Designing an antibody Fv against a bacterial NIPSNAP family protein

The target is a bacterial NIPSNAP family containing protein: MFLELRQYTTNPGQRDNWVQFMEETIIPFQVSKGMVIVGSFRGERERPDATQDENQYVWIRRFESESERERLYKAVYQSDEWVNNIAPRIPAMLDRDKIVVTRIEPTAASVIH

The starting Fv, numbered sequentially along each chain, is: VH: QVQLVQSGAEVKKPGSSVKVSCKASGGDSSIYFVSWVRQAPGQGLEWMGWINTDENWKNYAQKFQGRVIITADESSNTAYMELNSLKSEDTAVYYCAKQEVNGTGYRYSYNSGGMGIWGQGTMVTVSS VL: DIVLTQTPLSLPVSLGDQASISCRSSQSLVKSKGDTKLHWYLQKPGQSPKLLIYKVSNRASGVPDRFSGSGSGTDFTLKISRVEAEDLGVYFCSQESLNEPGTFGAGTKLELK

The two are predicted to dock like this:
């Protein structure tokens, strides 16, 4: 079992649109294929002294094995819904050049697992 | 050491289609990002499109939109480029090129450092 | 589409000369966080292109230090401090993004006088 930590940078002015797209479209679709989403976070919105860079989005998926990850990736990313309806909308909201993916495992104190 | 090996030269008639293959082998043969670039005789390089195979993203240059189809088969580490409705102006060498994912299997980014690995090229001749 | 304009289109040199090639972009290539995906390639006769410089100024593996890249925004330069016979060929600048189509400059032929 491992978690996939995905760190994203949204395009300027697009953070709220991206979060809405994740919550209303991407996450429900991926869950419908069997993905397990254990966290979804945006950069802190209202800081008193922020000059800003509130374009951060972070989400976390869980996989039981590498073979399960491969199966779920195929079911999601090779689907007609992803290819024709979801993926084309992403470049307007998200800077794909800044995606960072990290594989992690929970520790004993973690409430996210 | 990763190598990209392309399918052999082809001679085609106008109005037909061509499908060029690009197989990765050796080293880390994953084909996370593959670009297709062509070069007409005596001319410069022309970007056609790319595919991200992990999340199946595709992008095509406007000139080829509607005529080019870029696909990949991860199980065979092979990318494909199909160009339809061929014209004599499509006579060119067609290259595949690989953008490495920057990082390791534990941590990586999609921010590549250009096309560091190129196939040998596939000559496609379109003549009436 | 972003147009890259290279000058000169032909650059005759003697061995040992310093050479300078310009690439001008129709739009600024600066993004937030400063990654500029402007690259330089060399194509020798009968060969596939070879990456020389990536992200403006980083030499690819095995590229001699006589090659250097610089620039920002819309104006970029490749310099060769002392031209050797193996440097002859056609130089291309390129730009790319995962959100937009990539493009190449028209090329600059470095050739002997």
């Amino acid at each position: 079992m491992f978690l996939e930590l995905r760190q994203y940078t949204t395009n300027p002015g697009q953070r709220d649109n991206w979060v809405q797209f994740m919550e209303e479209t991407i996450i429900p679709f991926q869950v419908s294929k069997g993905m397990v989403i254990v966290g979804s976070f945006r950069g802190e919105r209202e800081r008193p002294d922020a000059t800003q860079d509130e374009n951060q989005y972070v989400w976390i998926r869980r996989f039981e094995s590498e073979s399960e990850r491969e199966r779920l990736y195929k079911a999601v990313y090779q689907s007609d819904e992803w290819v024709n309806n979801i993926a084309p909308r992403i470049p307007a909201m998200l800077d794909r050049d800044k995606i960072v993916v990290t594989r992690i495992e929970p520790t004993a104190a973690s409430v996210i697992h | 050491q990763v190598q990209l090996v392309q399918s052999g030269a082809e001679v085609k008639k106008p109005g037909s289609s061509v499908k060029v293959s690009c197989k990765a082998s050796g080293g880390d043969s994953s084909i996370y990002f593959v670009s297709w670039v062509r070069q007409a005789p005596g001319q410069g390089l022309e970007w056609m499109g790319w595919i991200n195979t992990d999340e199946n993203w595709k992008n095509y240059a406007q000139k080829f939109q509607g005529r080019v189809i870029i696909t990949a088969d991860e199980s065979s580490n092979t990318a494909y480029m199909e160009l339809n409705s061929l014209k004599s102006e499509d006579t060119a060498v067609y290259y595949c090129a690989k953008q490495e994912v920057n990082g390791t299997g534990y941590r990586y980014s999609y921010n590549s450092g250009g096309m560091g690995i190129w196939g040998q090229g596939t000559m496609v001749t379109v003549s009436s | 589409d972003i147009v890259l304009t290279q000058t000169p289109l032909s650059l005759p040199v003697s061995l040992g000369d310093q050479a300078s090639i310009s690439c001008r972009s129709s739009q600024s290539l600066v993004k937030s966080k400063g990654d500029t995906k402007l690259h330089w390639y060399l194509q020798k006769p009968g060969q596939s292109p070879k990456l020389l410089i990536y992200k403006v100024s980083n030499r690819a593996s095995g590229v001699p230090d006589r090659f250097s890249g610089s620039g920002s925004g819309t104006d970029f330069t490749l310099k060769i401090s002392r031209v050797e016979a193996e440097d002859l060929g056609v130089y291309f600048c390129s730009q790319e993004s995962l959100n937009e189509p990539g493009t190449f400059g028209a090329g600059t032929k470095l050739e002997l006088k």

All structures and binding effects here are computed estimates that only experiments could confirm.

The first design changes heavy-chain glutamate 55 to proline and tyrosine 108 to valine. Glu55 forms a salt bridge with target Arg6, rests against Tyr77 and makes a backbone hydrogen bond to Trp82, while Tyr108 lies against target Val101 and pairs with its backbone. Compared with the starting Fv, the running best for now, the variant is predicted to bind far worse. It has no reliable modelled placement. Losing the charge or the aromatic ring could be responsible, as could proline's rigid backbone.

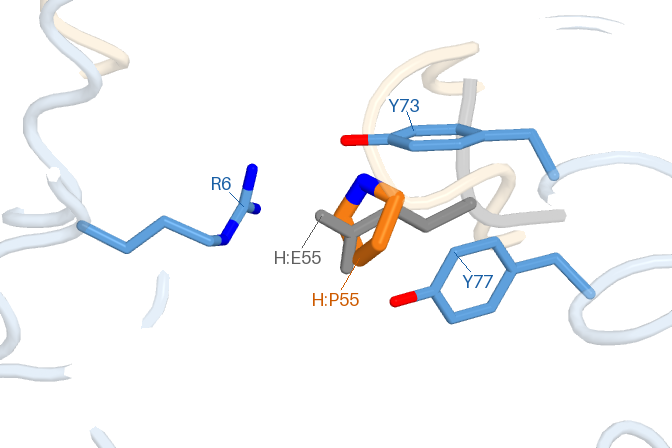
Heavy-chain glutamate 55 to proline, with the old side chain gray, the new one orange, and target Arg6, Tyr73 and Tyr77 blue. In every panel, a dashed line is a polar contact in that particular model; the text follows the consensus of the predictions, so the two can differ.

Consider next heavy-chain tryptophan 57 to valine with light-chain lysine 37 to glutamate. Trp57 touches target Arg96 and Ile99, and Lys37 forms a salt bridge with target Asp97. The pair greatly hurts predicted binding, and no dependable complex emerges. Repulsion between the new glutamate and target Asp97 is a plausible cause, though the effects of the edits cannot be separated.

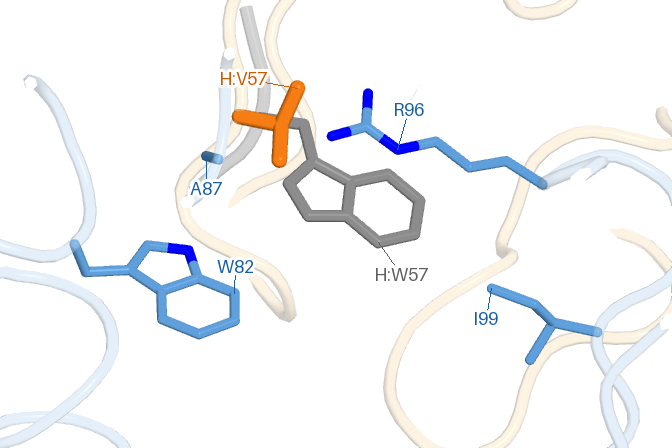
Heavy-chain tryptophan 57 to valine, overlaid on the earlier pose, with target Trp82, Ala87, Arg96 and Ile99.

Another design changes heavy-chain asparagine 56 to threonine and tyrosine 106 to leucine, plus light-chain asparagine 99 to glutamine. All three original residues hydrogen-bond to the target's backbone: Asn56 at Tyr77, Tyr106 at Arg103, and Asn99 at Pro91 and Leu94. With these edits in place, the binder is predicted to underperform the running best. Leu106 and Gln99 keep their bonds, but Thr56 merely touches target Tyr77. That missing bond may contribute, and new salt bridges elsewhere apparently do not compensate.

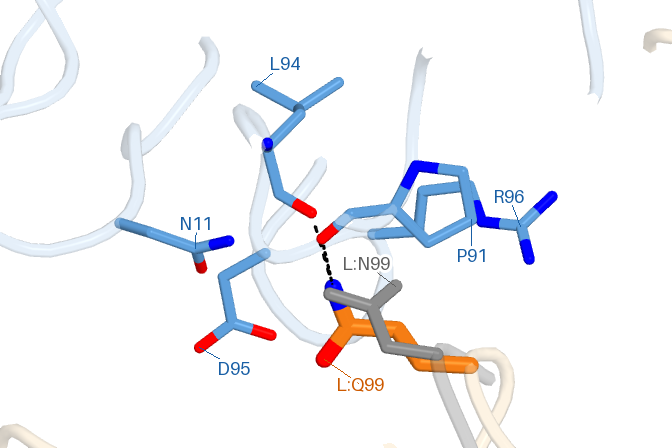
Light-chain asparagine 99 to glutamine, with target Pro91 and Leu94.

Heavy-chain glutamate 55 to tryptophan and tryptophan 57 to isoleucine come with light-chain serine 32 to arginine. Glu55 pairs with target Arg6, Trp57 meets target Arg96 and Ile99, and Ser32 grazes target Lys98. The edits yield a binder expected to grip far less firmly than the running best. Its placement is uncertain, but replacing the acid at position 55 with a bulky ring is one suspect.

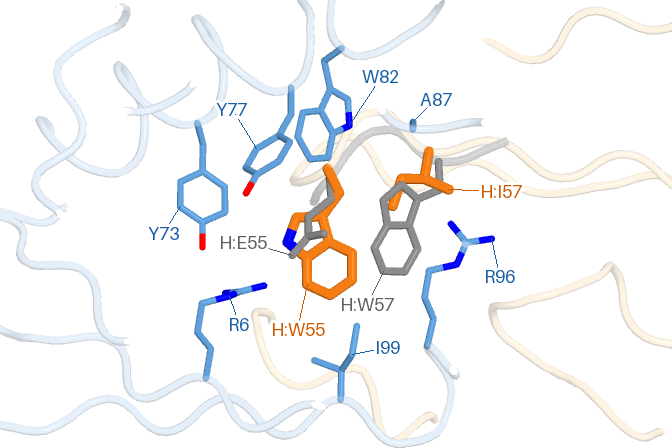
Heavy-chain glutamate 55 to tryptophan and tryptophan 57 to isoleucine, with target Arg6, Tyr77 and Arg96.

Heavy-chain glutamate 55 to aspartate shortens the partner of target Arg6, while heavy-chain serine 109 to lysine replaces a residue that brushes target Ile99 and Val100. This variant is predicted to bind about as well as the running best, and is not kept. Asp55 still touches target Tyr77 but moves its salt bridge to Arg96, and Lys109 finds no lasting partner. With two target arginines nearby, an acid of either length seems workable.

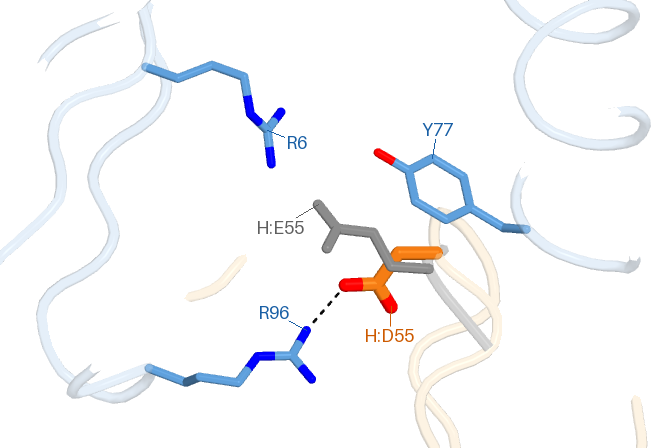
Heavy-chain glutamate 55 to aspartate, with target Arg6, Tyr77 and Arg96.

Next come heavy-chain tyrosine 110 to asparagine and light-chain leucine 98 to isoleucine. Tyr110 lies against target Ile99 and pairs with its backbone; Leu98 touches target Arg96 and Asp97, with a backbone bond to the latter. The computed outcome is a less stable complex than the running best. Asn110 keeps the pairing and gains a bond to target Arg96 but gives up the Ile99 packing. Light-chain Ile98 lacks the bond to target Asp97, and neighbouring Asn99 releases target Pro91 and Leu94. These losses probably outweigh the gains.

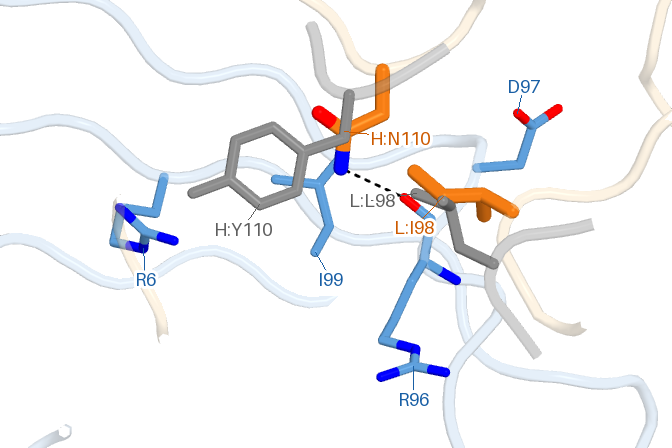
Heavy-chain tyrosine 110 to asparagine and light-chain leucine 98 to isoleucine, with target Arg96, Asp97 and Ile99.

Light-chain lysine 33 to tyrosine replaces a residue in faint contact with target Asp53 and Lys98. Set against the running best, its predicted binding is judged about equivalent, and the edit is dropped. Tyr33 rests on target Thr9 and Pro12 and hydrogen-bonds to target Asn55 and Lys98, so added contacts need not improve a design.

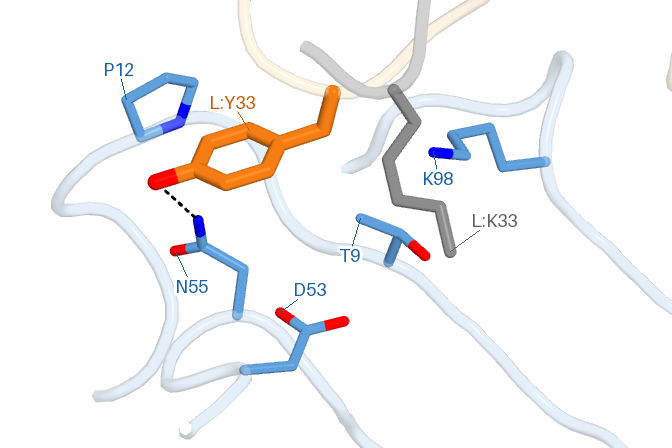
Light-chain lysine 33 to tyrosine, with target Thr9, Pro12, Asn55 and Lys98.

Now take that same edit with heavy-chain arginine 107 to methionine and light-chain asparagine 99 to tyrosine. Arg107 lies across target Val100 and Thr102, and Asn99 bonds to the target backbone at Pro91 and Leu94. The combination severely hurts predicted binding and leaves no trustworthy structure. Since Tyr33 alone is neutral, the other edits are likelier causes; a tyrosine may not fit where the small amide reaches the backbone.

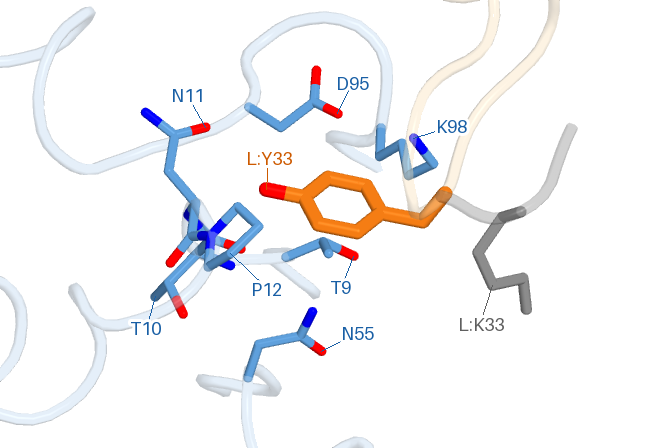
Light-chain lysine 33 to tyrosine, overlaid on the earlier pose, with target Thr9, Pro12 and Lys98.

Heavy-chain asparagine 56 to valine alters only the residue that touches target Tyr77 and bonds to its backbone. With valine in place, the binder is predicted to fall far below the running best, and its position is unresolved. Valine's side chain cannot hydrogen-bond, and threonine also misses this bond, so asparagine's amide and its lack of branching near the backbone may both matter.

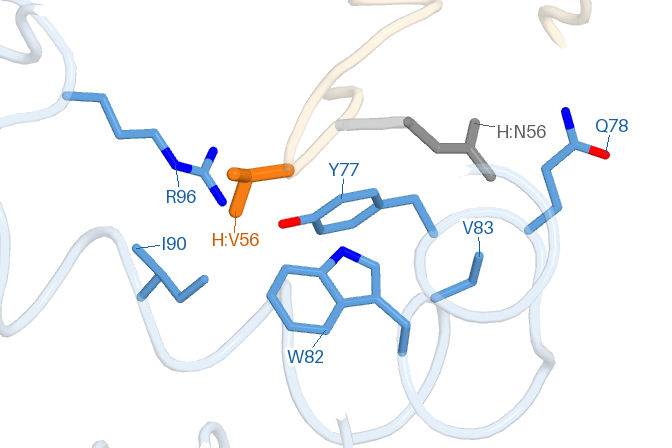
Heavy-chain asparagine 56 to valine, overlaid on the earlier pose, with target Tyr77, Trp82 and Val83.

Heavy-chain phenylalanine 33 to leucine changes a CDR-H1 residue with no persistent target contact. It yields a binder predicted to grip more firmly, which becomes the running best. Leu33 makes no regular contact either, so the contacts do not explain the gain.

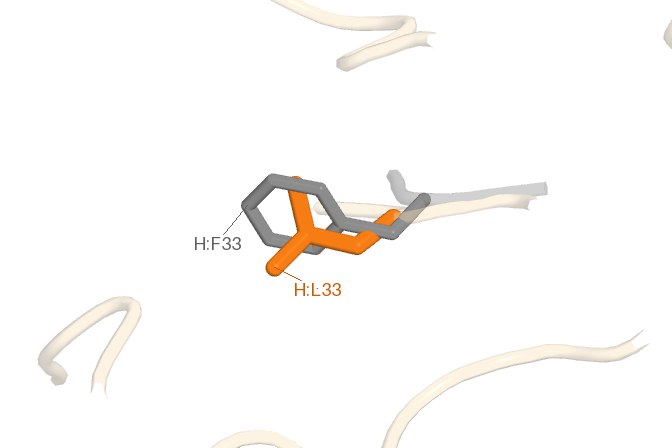
Heavy-chain phenylalanine 33 to leucine, with no target residue near enough to draw.

On this background come heavy-chain tyrosine 110 to arginine and light-chain leucine 98 to phenylalanine. Tyr110 touches target Ile99, and Leu98 target Arg96 and Asp97. The variant is expected to bind worse than the running best. Arg110 still meets target Ile99 but brings positive charge close to Arg6, while Phe98 no longer packs against target Asp97. Charge repulsion may be part of the cost.

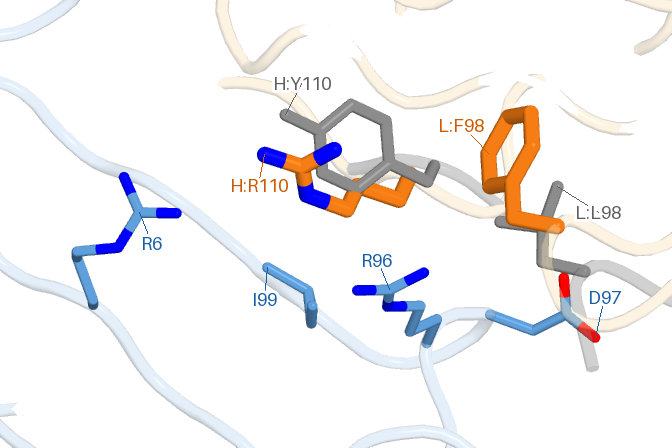
Heavy-chain tyrosine 110 to arginine and light-chain leucine 98 to phenylalanine, with target Arg6, Asp97 and Ile99.

Heavy-chain tryptophan 57 to isoleucine and light-chain leucine 98 to glycine shrink two neighbours of target Arg96, which also touch target Ile99 and Asp97, respectively. The predicted outcome is a far more stable complex, and both edits join the running best. Ile57 settles against target Trp82, Ile90 and Pro91, Gly98 only skims the surface, and heavy-chain Trp50 now meets target Arg96. Heavy-chain Asp54 loses its salt bridge to target Arg69. Removing bulk may let isoleucine reach a hydrophobic patch that suits it, but neither edit can be credited alone.

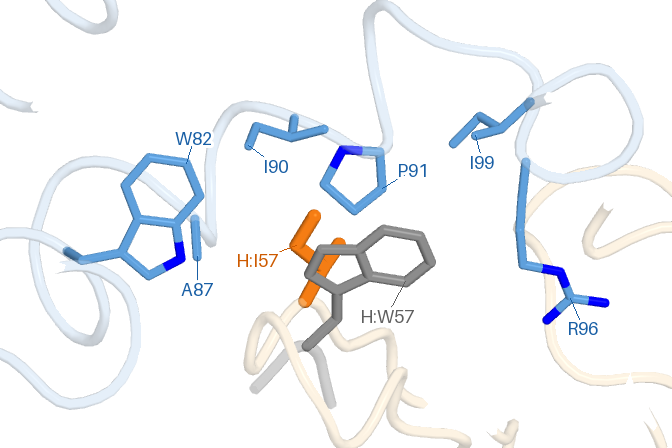
Heavy-chain tryptophan 57 to isoleucine, with target Trp82, Ile90, Pro91 and Arg96.

The following design changes heavy-chain lysine 58 to valine, arginine 107 to threonine and tyrosine 108 to threonine. Lys58 grazes target Val83 and Pro91, Arg107 touches and bonds to target Thr102, and Tyr108 covers target Val101. Against the running best, its computed binding is judged far worse. Val58 makes no lasting contact, and both threonines keep the hydrogen bonds but lose the packing, suggesting that bonds alone hold this target strand poorly.

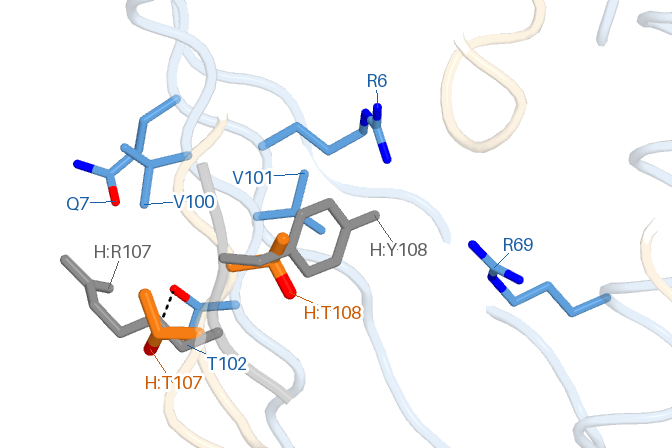
Heavy-chain arginine 107 and tyrosine 108 to threonine, with target Val100, Val101 and Thr102.

Turn to heavy-chain asparagine 52 to isoleucine, lysine 58 to isoleucine and tyrosine 108 to threonine. Asn52 has no regular target partner, while the other two sit as just described. This set badly hurts predicted binding. Ile52 reaches target Arg96 and Ile58 target Ala87, but Thr108 loses the packing on target Val101, and heavy-chain Glu55 and Asn56 lose contacts with target Tyr77. The missing ring is again a suspect.

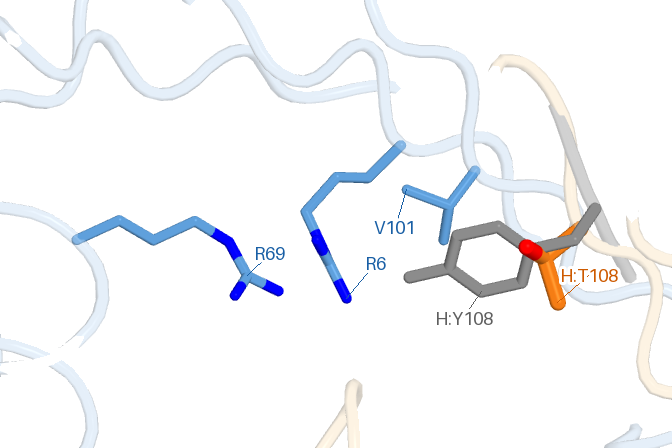
Heavy-chain tyrosine 108 to threonine, with target Arg6, Arg69 and Val101.

Heavy-chain tyrosine 108 to valine is combined with light-chain lysine 33 to asparagine and glutamate 100 to proline. Tyr108 covers target Val101, Lys33 now makes a backbone bond to target Lys98, and Glu100 has no consistent contact. So edited, the binder is predicted to underperform the running best by a wide margin. Asn33 bonds to target Asp95, but Val108 keeps only its backbone pairing, the Fv shifts, and heavy-chain Arg107 leaves target Thr102. A looser hold on the strand may explain this.

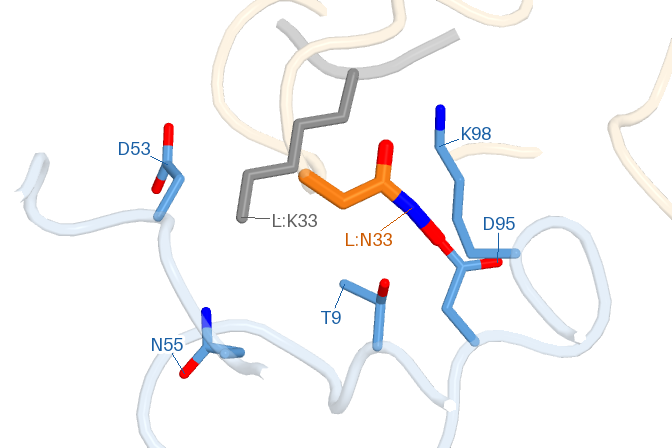
Light-chain lysine 33 to asparagine, with target Asp95 and Lys98.

Heavy-chain tyrosine 108 to threonine is then made alone, opposite target Val101. It yields a binder predicted to grip far less firmly than the running best, with no reliable placement. This isolates the tyrosine's importance and suggests that its loss contributes wherever threonine or valine replaces it.

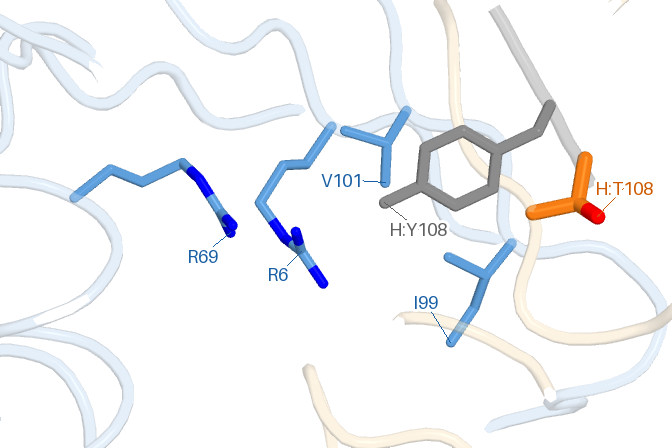
Heavy-chain tyrosine 108 to threonine, with target Arg6, Arg69, Ile99 and Val101.

Heavy-chain isoleucine 31 to serine and asparagine 52 to isoleucine accompany light-chain serine 97 to tyrosine. None of the old residues consistently touches the target in the running best. The variant is predicted to bind better, and all three edits are kept. Ile52 just brushes target Arg96 and the others stay out of contact, so the reason remains unclear.

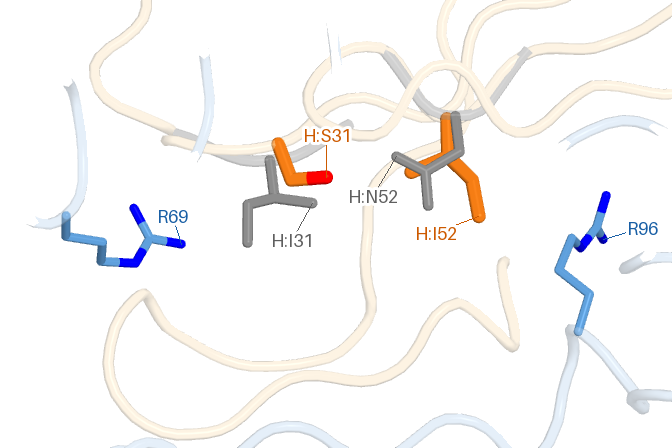
Heavy-chain asparagine 52 to isoleucine and isoleucine 31 to serine, with target Arg69 and Arg96.

This design is the best overall, with a confidently modelled interface and far better predicted binding than the start. It carries heavy-chain Ser31, Leu33, Ile52 and Ile57 with light-chain Tyr97 and Gly98: VH: QVQLVQSGAEVKKPGSSVKVSCKASGGDSSSYLVSWVRQAPGQGLEWMGWIITDENIKNYAQKFQGRVIITADESSNTAYMELNSLKSEDTAVYYCAKQEVNGTGYRYSYNSGGMGIWGQGTMVTVSS VL: DIVLTQTPLSLPVSLGDQASISCRSSQSLVKSKGDTKLHWYLQKPGQSPKLLIYKVSNRASGVPDRFSGSGSGTDFTLKISRVEAEDLGVYFCSQEYGNEPGTFGAGTKLELK

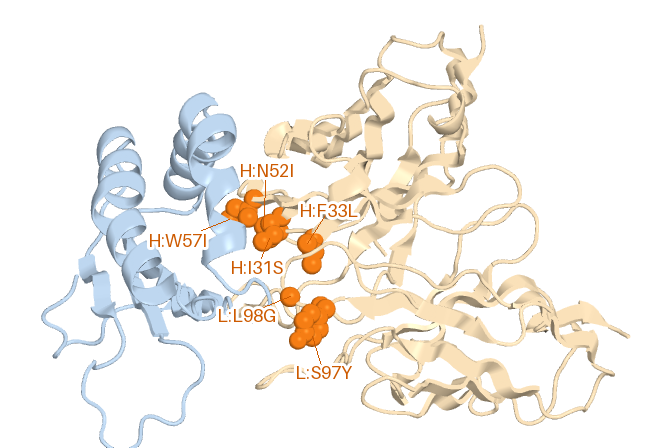
The final complex, with the target pale blue, the binder pale orange and the changed side chains as orange spheres.

Against this target, the predictions favor a CDR-H3 that pairs with the backbone at target Val101 and Arg103 and covers that strand with large side chains. Heavy-chain Tyr108 is the clearest case, while Arg107 and Tyr110 have support only from combined edits. In CDR-H2, they favor an acid at heavy-chain position 55 near target Arg6, asparagine at 56 for the backbone of target Tyr77, and isoleucine at 57 against target Ile90, at least alongside light-chain Gly98. The favored light chain keeps Lys31 and Lys37 beside target Asp97, and the small amide of Asn99 against the target backbone at Pro91 and Leu94.

The predictions disfavor valine or threonine at heavy-chain positions 56 and 108. On the weaker evidence of combined edits, they also disfavor proline or tryptophan at heavy-chain 55, a positive charge at heavy-chain 110 near target Arg6, and an acid at light-chain 37 facing target Asp97.